The target is the glycine cleavage system protein GcvH from an unclassified Caballeronia, and the starting design is an antibody Fv.

Target sequence: MDFPQELRYTASHEWIRVEPDGIAAIGLTSHAGEALGDIVFVELPNVGADVTAGLACALVESVKAASDIYAPLTGKVTAINETVKNSPDTMMEAPYENWLFKISFDGEQQLAPLLSADDYAHGLE

Starting design: VH: QVQLQQSGPEDVKPGASVKISCKASGYSVTNDLHIWNWVKQSPGKGLEWLAHITNFGITTYNPSLKSRATLTVDKSSSTVYLELRSLTSEDSSVYYCARDVLLGFTIIMQYWGQGTTVTVSS VL: DIVMTQTPSSLPVSLGDQASISCRSSQSLSNSVVKNQLEWYLQKPGQSPKLLIYKASNRFSGVPDRFSGSGSGTDFTLKISRVEAEDLGIYYCFQKFSVPLTFGAGTKLELK

The two are predicted to dock like this:
């Protein structure tokens, strides 16, 4: 299973795409999608909410399980993906295009410790 | 299974610093997130969460530490360190490290060290 | 800070009794997105805390089914249907909803 090399990852199966102006887009990896199965509901944080790295901030429910989504960075939610919210069953058709929410974060040092694609893949073995 | 071994007891004077360690050993499990927590236990106050550090260095501190603490991780030795500075008698406690795992899709503090006693006395 | 209030502070029991421990948070441990960010721990004398219950009601692996957690929002309960000697110790609730993460003051389950 291949993971985009330009992204960063968490051990709890979130991916992070760094965007301009201190914004990060957050989504679930294809691995998490395979483990969850068919996704039926997504609960995303409110725009403007504060999130803390390592704490739960969103919820994904499948026919098999409910999964907490953990914030990979400390910051403030700036956007949610309304398409995914309204059609969660399509989220895993393109997991690296279907971001869930975006965070404004301070301090680029927050990015340095995130996993590379290779490190994430090794953690799954 | 992961086992956490902490450094031994510390007896220090007010105003000093201590640096206590917590080393993970044993078999790596696929659900081990390598996220470290520090928890303080003092008489009359019970348990107090102090901080966590993610496997790759993102730290979150309890404001009660008043910027007196620094967490660091040595990934190559699987060891986390808690440094506490400007110690007072209020810092006399047992300090536990705890390590998170991913249980299904929920993060929990599954593995705990044996505790390190810090005594601050004048 | 979220204050976690446990009652009672001490709970004397006989073996075989049912025990009930309350934990009340100063604000909800759920919102529209995250639910029931509450855990229960047991600490036996001379030992580290051990997880019993996560997300208010889920037993951790290996925890006997005589332990059950319930509640939501601000009110949570841990019940032991038949207390055994190995259940004695101090029980803590713990919230993982917001920083700083906080424990209750503890409930000591002890023999009469």
């Amino acid at each position: 299973m291949d993971f985009p090399q330009e992204l960063r990852y968490t051990a709890s199966h979130e991916w992070i795409r760094v965007e301009p102006d201190g914004i990060a887009a957050i989504g679930l990896t294809s691995h998490a999608g395979e483990a969850l199965g068919d996704i039926v509901f997504v609960e995303l944080p409110n725009v403007g909410a504060d999130v803390t790295a390592g704490l739960a901030c969103a919820l994904v429910e499948s026919v098999k399980a409910a999964s907490d989504i953990y914030a990979p960075l400390t910051g403030k939610v700036t956007a949610i993906n309304e398409t995914v919210k309204n059609s969660p069953d399509t989220m895993m058709e393109a997991p690296y295009e279907n971001w869930l929410f975006k965070i404004s974060f301070d301090g680029e040092q927050q990015l340095a410790p995130l996993l590379s694609a290779d490190d994430y893949a090794h953690g799954l073995e | 299974q992961v086992q956490l071994q902490q450094s031994g007891p510390e007896d220090v004077k007010p105003g000093a610093s201590v640096k206590i360690s917590c080393k993970a050993s044993g078999y790596s499990v696929t659900n081990d997130l390598h996220i470290w927590n520090w928890v303080k236990q003092s008489p009359g106050k019970g348990l107090e969460w102090l901080a966590h550090i993610t496997n790759f260095g993102i730290t979150t501190y309890n404001p009660s530490l008043k910027s007196r603490a620094t967490l660091t991780v040595d990934k190559s030795s699987s060891t986390v360190y808690l440094e506490l500075r400007s110690l007072t008698s209020e810092d006399s406690s047992v300090y536990y490290c705890a390590r998170d795992v991913l249980l299904g899709f929920t993060i929990i503090m599954q593995y705990w060290g044996q505790g390190t006693t810090v005594t601050v006395s004048s | 800070d979220i204050v976690m209030t446990q009652t009672p502070s001490s709970l004397p029991v006989s073996l075989g009794d049912q025990a009930s421990i309350s934990c009340r948070s100063s604000q909800s441990l759920s919102n529209s997105v995250v639910k029931n960010q509450l855990e229960w721990y047991l600490q036996k004398p001379g030992q580290s805390p051990k997880l019993l219950i996560y997300k208010a009601s889920n037993r951790f692996s290996g925890v006997p089914d005589r332990f059950s957690g319930s509640g939501s929002g601000t009110d949570f309960t841990l019940k032991i249907s038949r207390v055994e000697a190995e259940d004695l110790g101090i029980y803590y609730c713990f919230q993982k909803f917001s920083v700083p993460l906080t424990f209750g003051a503890g409930t000591k389950l002890e023999l009469k």

Numbering is sequential along each chain; binder residues are marked VH or VL, and unmarked residues are the target's. Every structure and binding effect described here is computed, not measured.

In CDR-H3, VH Leu102 touches Ser12, VH Phe105 rests against Ala35, Leu36 and Ser67, and the VH Ile107 backbone hydrogen-bonds to Tyr70. CDR-H1 meets Ala11, while CDR-H2 reaches Ala53 and Pro113. VL Val33 and VL Val34 lie along Glu43, Leu44 and Ala56 to Ala58, VL Lys55 forms a salt bridge with Asp68, and CDR-L3 touches Thr52 and Leu55. This design is the first baseline, against which mutations are compared.

## Variant 1

Relative to the baseline, VH L102F is predicted to favor complex formation. Leucine contacts only Ser12, whereas phenylalanine also reaches His13 and Tyr70, probably because its flat ring suits these aromatic neighbors. Hydrogen bonds appear from VH Thr106 to Tyr70 and from VL Gln37 to Asp68, although the CDR-L3 contacts fade. The mutation is carried forward.

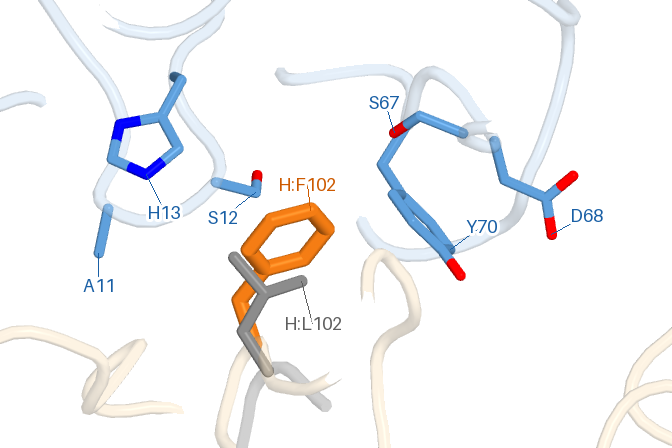
VH L102F near Ser12, His13 and Tyr70, with the old side chain gray, the new one orange and target residues blue. Dashes in these pictures mark polar contacts in a single prediction; the text follows the consensus of the predictions, so the two can differ.

## Variant 2

The computed verdict on VH I107L with VL V99D is greatly reduced binding. In the baseline, VH Ile107 lies against Gly54 and Tyr70, and VL Val99 grazes Thr52 and Leu55. The variant cannot be placed reliably, so altered branching beside Tyr70, a new charge near Leu55, or both could be responsible.

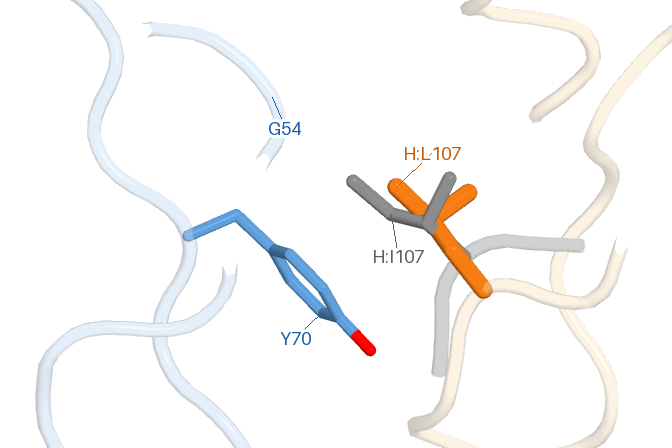
VH I107L with Gly54 and Tyr70.

## Variant 3

VH F102I is a probable impairment in the model. Isoleucine touches Ala11 and Ser12 but gives up His13 and Tyr70, and the VH Thr106 hydrogen bond disappears. New contacts elsewhere, including VH Phe105 with His13, apparently cannot make up for the missing ring.

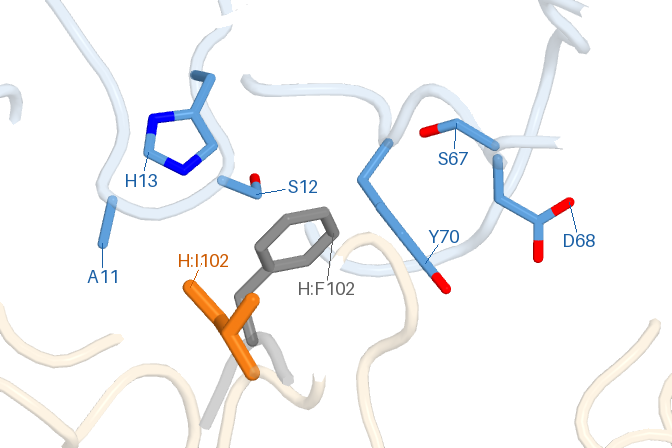
VH F102I near Ala11, Ser12, His13 and Tyr70.

## Variant 4

The binder with VL V34L is predicted to be a much weaker hit than the baseline. Valine sits against Ala56 and Cys57, and with leucine no dependable binding geometry emerges. The longer side chain may not fit this close approach.

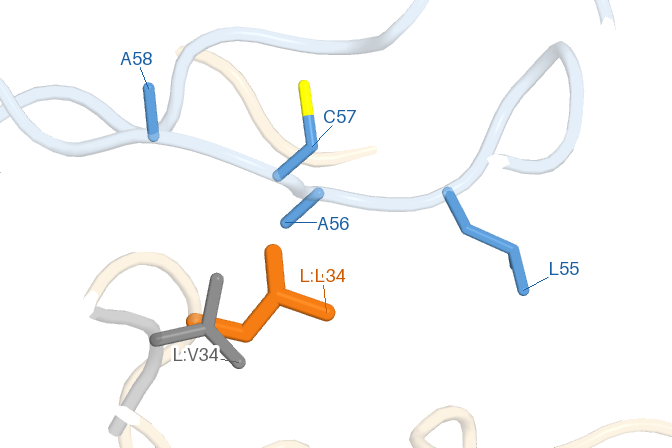
VL V34L laid onto the baseline pose, beside Ala56 and Cys57.

## Variant 5

For VH F105L, the computed call on binding is strongly unfavorable. Phenylalanine spans Leu36 in a helix and Ala65 and Ser67 in a strand. The leucine variant's position is unresolved, suggesting that hydrophobicity alone is insufficient here.

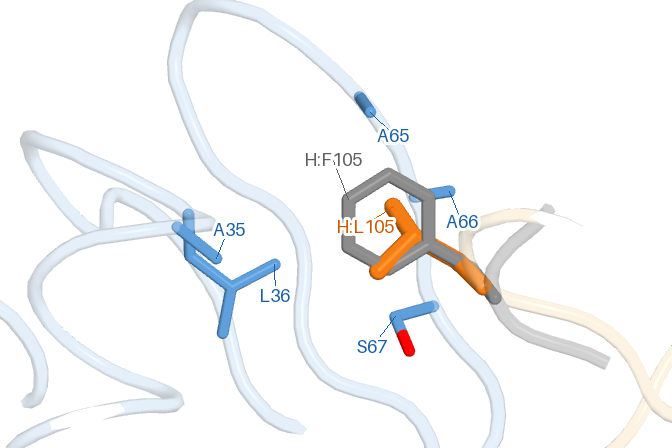
VH F105L near Leu36, Ala65 and Ser67.

## Variant 6

With VH G57E and VH G104N, predicted affinity is higher than the baseline's. Neither position touches the target consistently, before or after, so contacts do not explain the gain. Replacing glycines may stiffen CDR-H2 or CDR-H3, but the two effects cannot be separated. Both mutations join the baseline.

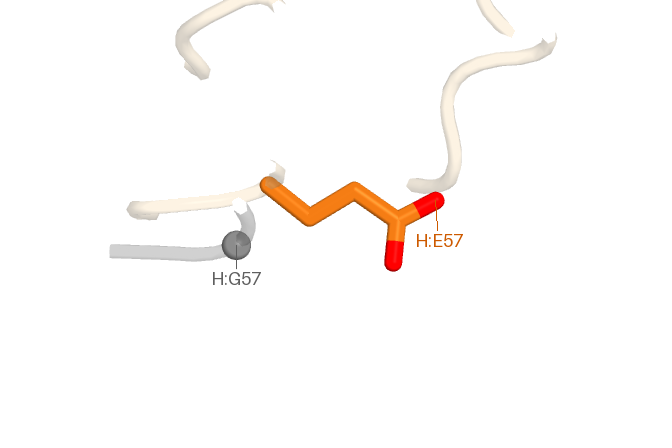
VH G57E, with no target residue close enough to draw.

## Variant 7

VH F105E seems, in the model, to strongly disfavor complex formation. The baseline phenylalanine contacts Ala35, Leu36, Ala65 and Ser67, and its backbone hydrogen-bonds to that of Asp68. Glutamate loses this hold and only brushes Ser67 and Tyr70. A carboxylate is probably ill suited to a largely nonpolar patch near an aspartate.

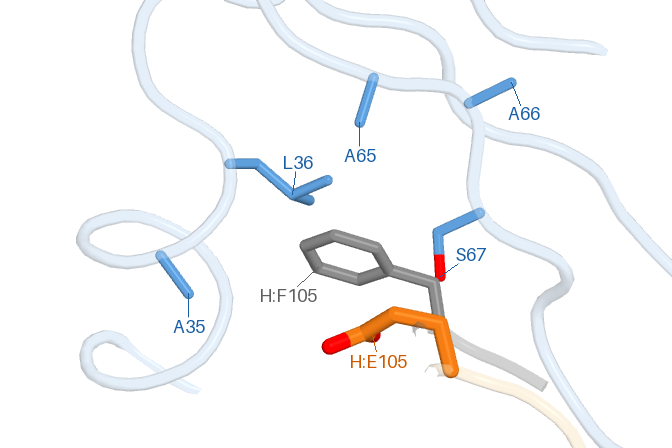
VH F105E near Ala35, Leu36, Ala65 and Ser67.

## Variant 8

The predicted verdict on VH F102W with VH F105M is sharply reduced binding. Tryptophan retains Ser12, His13 and Tyr70. Methionine keeps its predecessor's side-chain partners and adds Ala66, but lacks the backbone bond to Asp68. That loss, methionine's flexibility or tryptophan's bulk could matter; touching the same residues evidently does not ensure an equal fit.

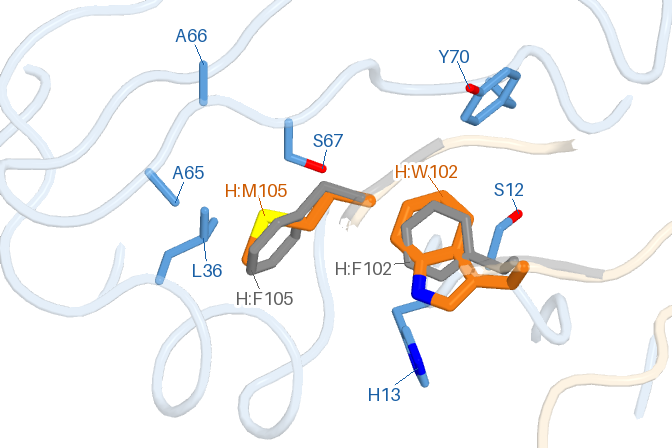
VH F105M and VH F102W near Ser12, His13, Leu36, Ser67 and Tyr70.

## Variant 9

VH F102P with VH F105L is a probable severe impairment of modelled binding. The rings facing His13 and Leu36 are both removed, and no trustworthy complex results. Since VH F105L was already highly damaging alone, proline's contribution is unknown.

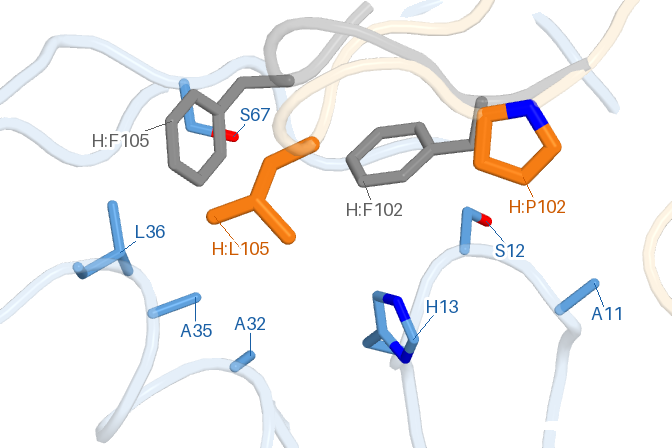
VH F105L and VH F102P near Ser12, His13, Leu36 and Ser67.

## Variant 10

The binder with VH T54P is expected to be a stronger hit than the baseline. Threonine touches Pro113, whereas proline meets Ala53. VH Asn55 takes over Pro113 contact as VH Phe56 withdraws, and VH His52 hydrogen-bonds to the Ala53 backbone. Proline's restricted backbone plausibly settles CDR-H2 between the two target loops. This variant becomes the baseline.

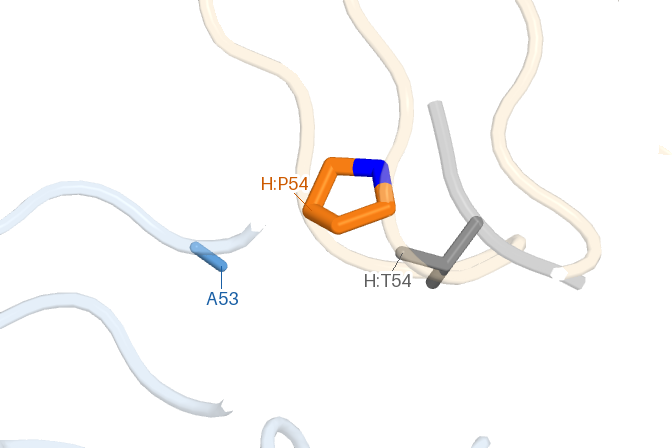
VH T54P beside Ala53, with the previous binder laid onto the new pose.

## Variant 11

VH F102I is evaluated on the updated baseline, and the predicted effect is strongly unfavorable. Isoleucine again trades His13 and Tyr70 for Ala11, while VH Phe105 gains His13 and Ala32 but leaves Ala65. This suggests that the ring at VH 102 also helps position VH Phe105.

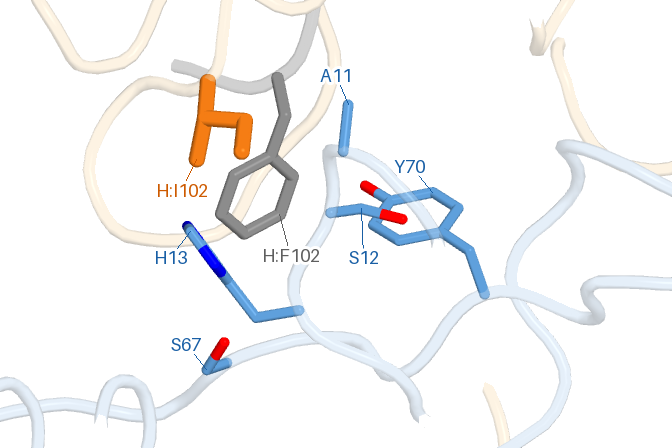
VH F102I near Ala11, Ser12, His13 and Tyr70.

## Variant 12

With VH F102T and VL L101F, computed affinity is far lower. The mutations remove the ring beside His13 and Tyr70 and enlarge the residue facing Leu55. The variant's placement is too uncertain to assign contacts. Losing the ring fits earlier results, but the VL mutation may contribute too.

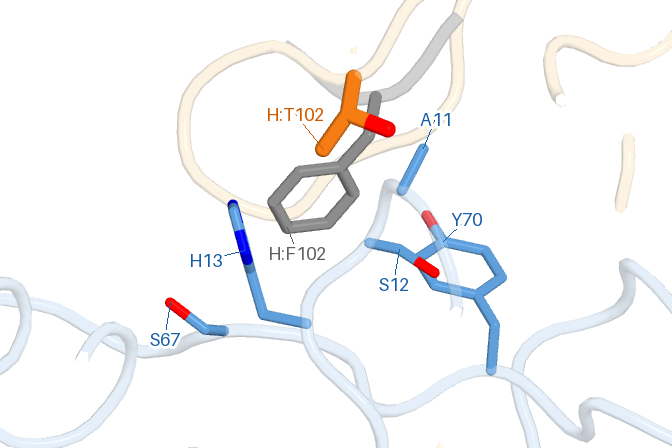
VH F102T near Ser12, His13 and Tyr70.

## Variant 13

Relative to the baseline, VH L33F with VH P54S is predicted to strongly disfavor complex formation. Phenylalanine keeps Ala11 but exchanges Ser12 for Leu115. Serine leaves Ala53 and scarcely reaches Pro113, the VH His52 hydrogen bond is lost, and VH Phe56 returns to Pro113. The CDR-H2 arrangement seen with proline is thus undone, though added bulk in CDR-H1 may share the blame.

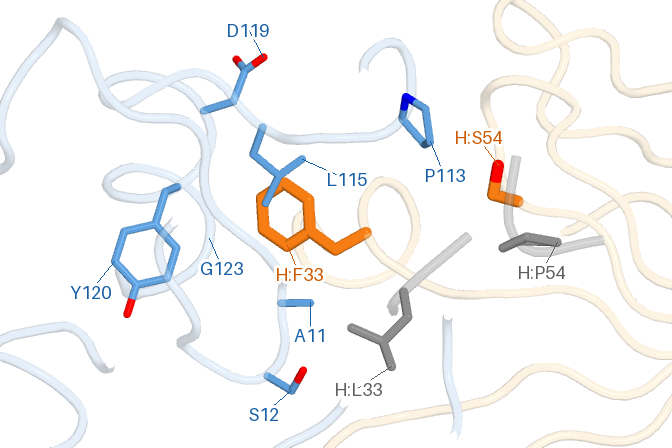
VH L33F and VH P54S near Ala11, Ser12, Pro113 and Leu115.

## Variant 14

The computed verdict on VH F105T is reduced binding. Threonine keeps Ser67 and hydrogen-bonds to the Ala66 backbone, but no longer reaches Ala35, Leu36 or Ala65. The new bond may soften the loss of the ring without making up for it.

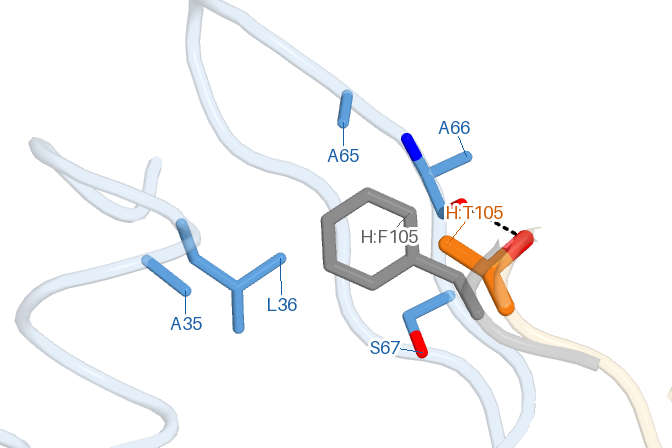
VH F105T near Ala35, Leu36, Ala66 and Ser67.

## Variant 15

VH L33I is a probable wash for predicted binding. Isoleucine keeps Ala11 and drops Ser12, while VH Thr106 gains a hydrogen bond to Tyr70. Either isomer appears adequate here, and the baseline retains leucine.

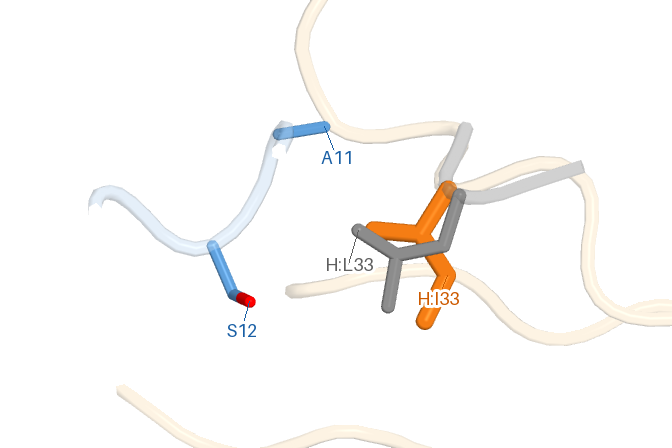
VH L33I beside Ala11 and Ser12.

## Variant 16

The binder with VL S32R and VL K96R is a stronger predicted hit than the baseline. Serine hardly reaches Glu43 and Asn46, whereas VL Arg32 forms a salt bridge with Glu43 and hydrogen-bonds to Asn46 and the Leu44 backbone. VL Arg96, like the lysine it replaces, only skims Leu55. The contacts point to the long, cationic VL Arg32 as the likelier cause, although neither mutation is tested alone. Both are carried forward.

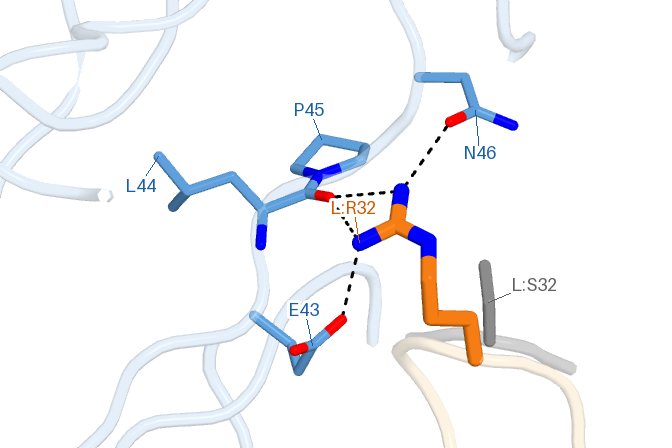
VL S32R near Glu43, Leu44 and Asn46.

## Variant 17

For VH F102I with VL V33I, the computed call on binding is strongly unfavorable. VH Ile102 holds only Ser12, while VL Ile33 adds Pro45 and Ala58 to valine's Glu43 and Leu44. The binder shifts, losing the contact between VH Pro54 and Ala53 and the VH Thr106 hydrogen bond. Removing the ring could account for the decline, leaving the effect of VL V33I unresolved.

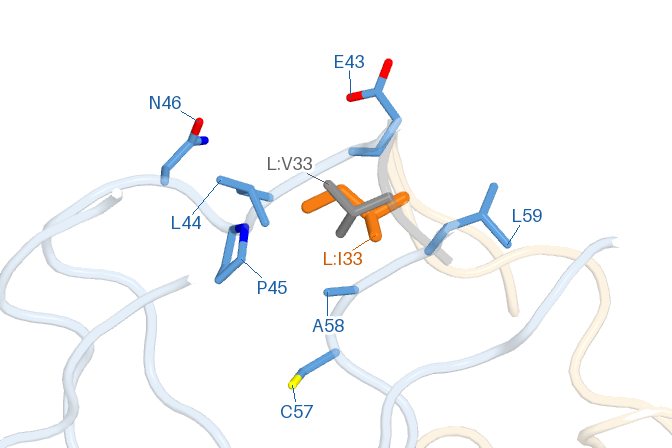
VL V33I near Glu43, Leu44, Pro45 and Ala58.

## Final design and target preferences

The best design is variant 16, carrying VH T54P, G57E, L102F and G104N with VL S32R and K96R. Its predicted binding is far better than the starting design's, and its interface is modelled with confidence.

Final design: VH: QVQLQQSGPEDVKPGASVKISCKASGYSVTNDLHIWNWVKQSPGKGLEWLAHIPNFEITTYNPSLKSRATLTVDKSSSTVYLELRSLTSEDSSVYYCARDVFLNFTIIMQYWGQGTTVTVSS VL: DIVMTQTPSSLPVSLGDQASISCRSSQSLSNRVVKNQLEWYLQKPGQSPKLLIYKASNRFSGVPDRFSGSGSGTDFTLKISRVEAEDLGIYYCFQRFSVPLTFGAGTKLELK

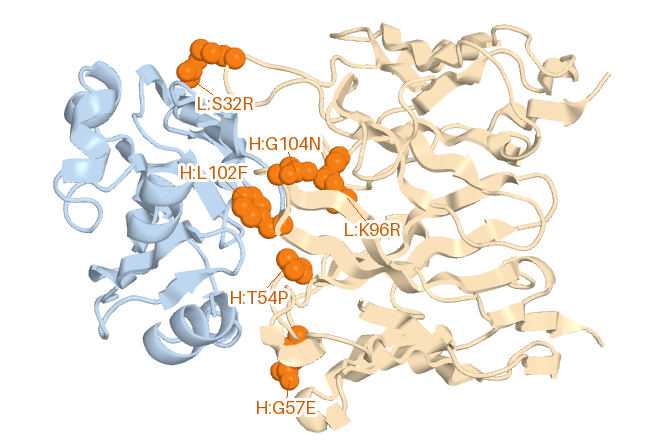
The final complex, with the target pale blue, the binder pale orange and side chains that differ from the start as orange spheres.

The predictions favor an interface centered on phenylalanines in CDR-H3: VH Phe102 against Ser12, His13 and Tyr70, and VH Phe105 across Ala35, Leu36 and Ala65 to Ser67. Polar contacts surround them, with VH Thr106 and the VH Ile107 backbone bonding to Tyr70, and VL Gln37, VL Lys55 and the VH Phe105 backbone engaging Asp68.

Farther out, the predictions favor proline at VH 54 beside Ala53, compact valine at VL 34 against Ala56 and Cys57, and probably arginine at VL 32 facing Glu43. Leucine or isoleucine serves at VH 33. VH Glu57 and VH Asn104 help as a pair, without steady target contact.

The changes to avoid, by these predictions, are lengthening VL Val34 to leucine and replacing either central phenylalanine, whose tested aliphatic, polar and acidic substitutes all appear only in poorer variants. Added contacts elsewhere never offset the loss of either ring.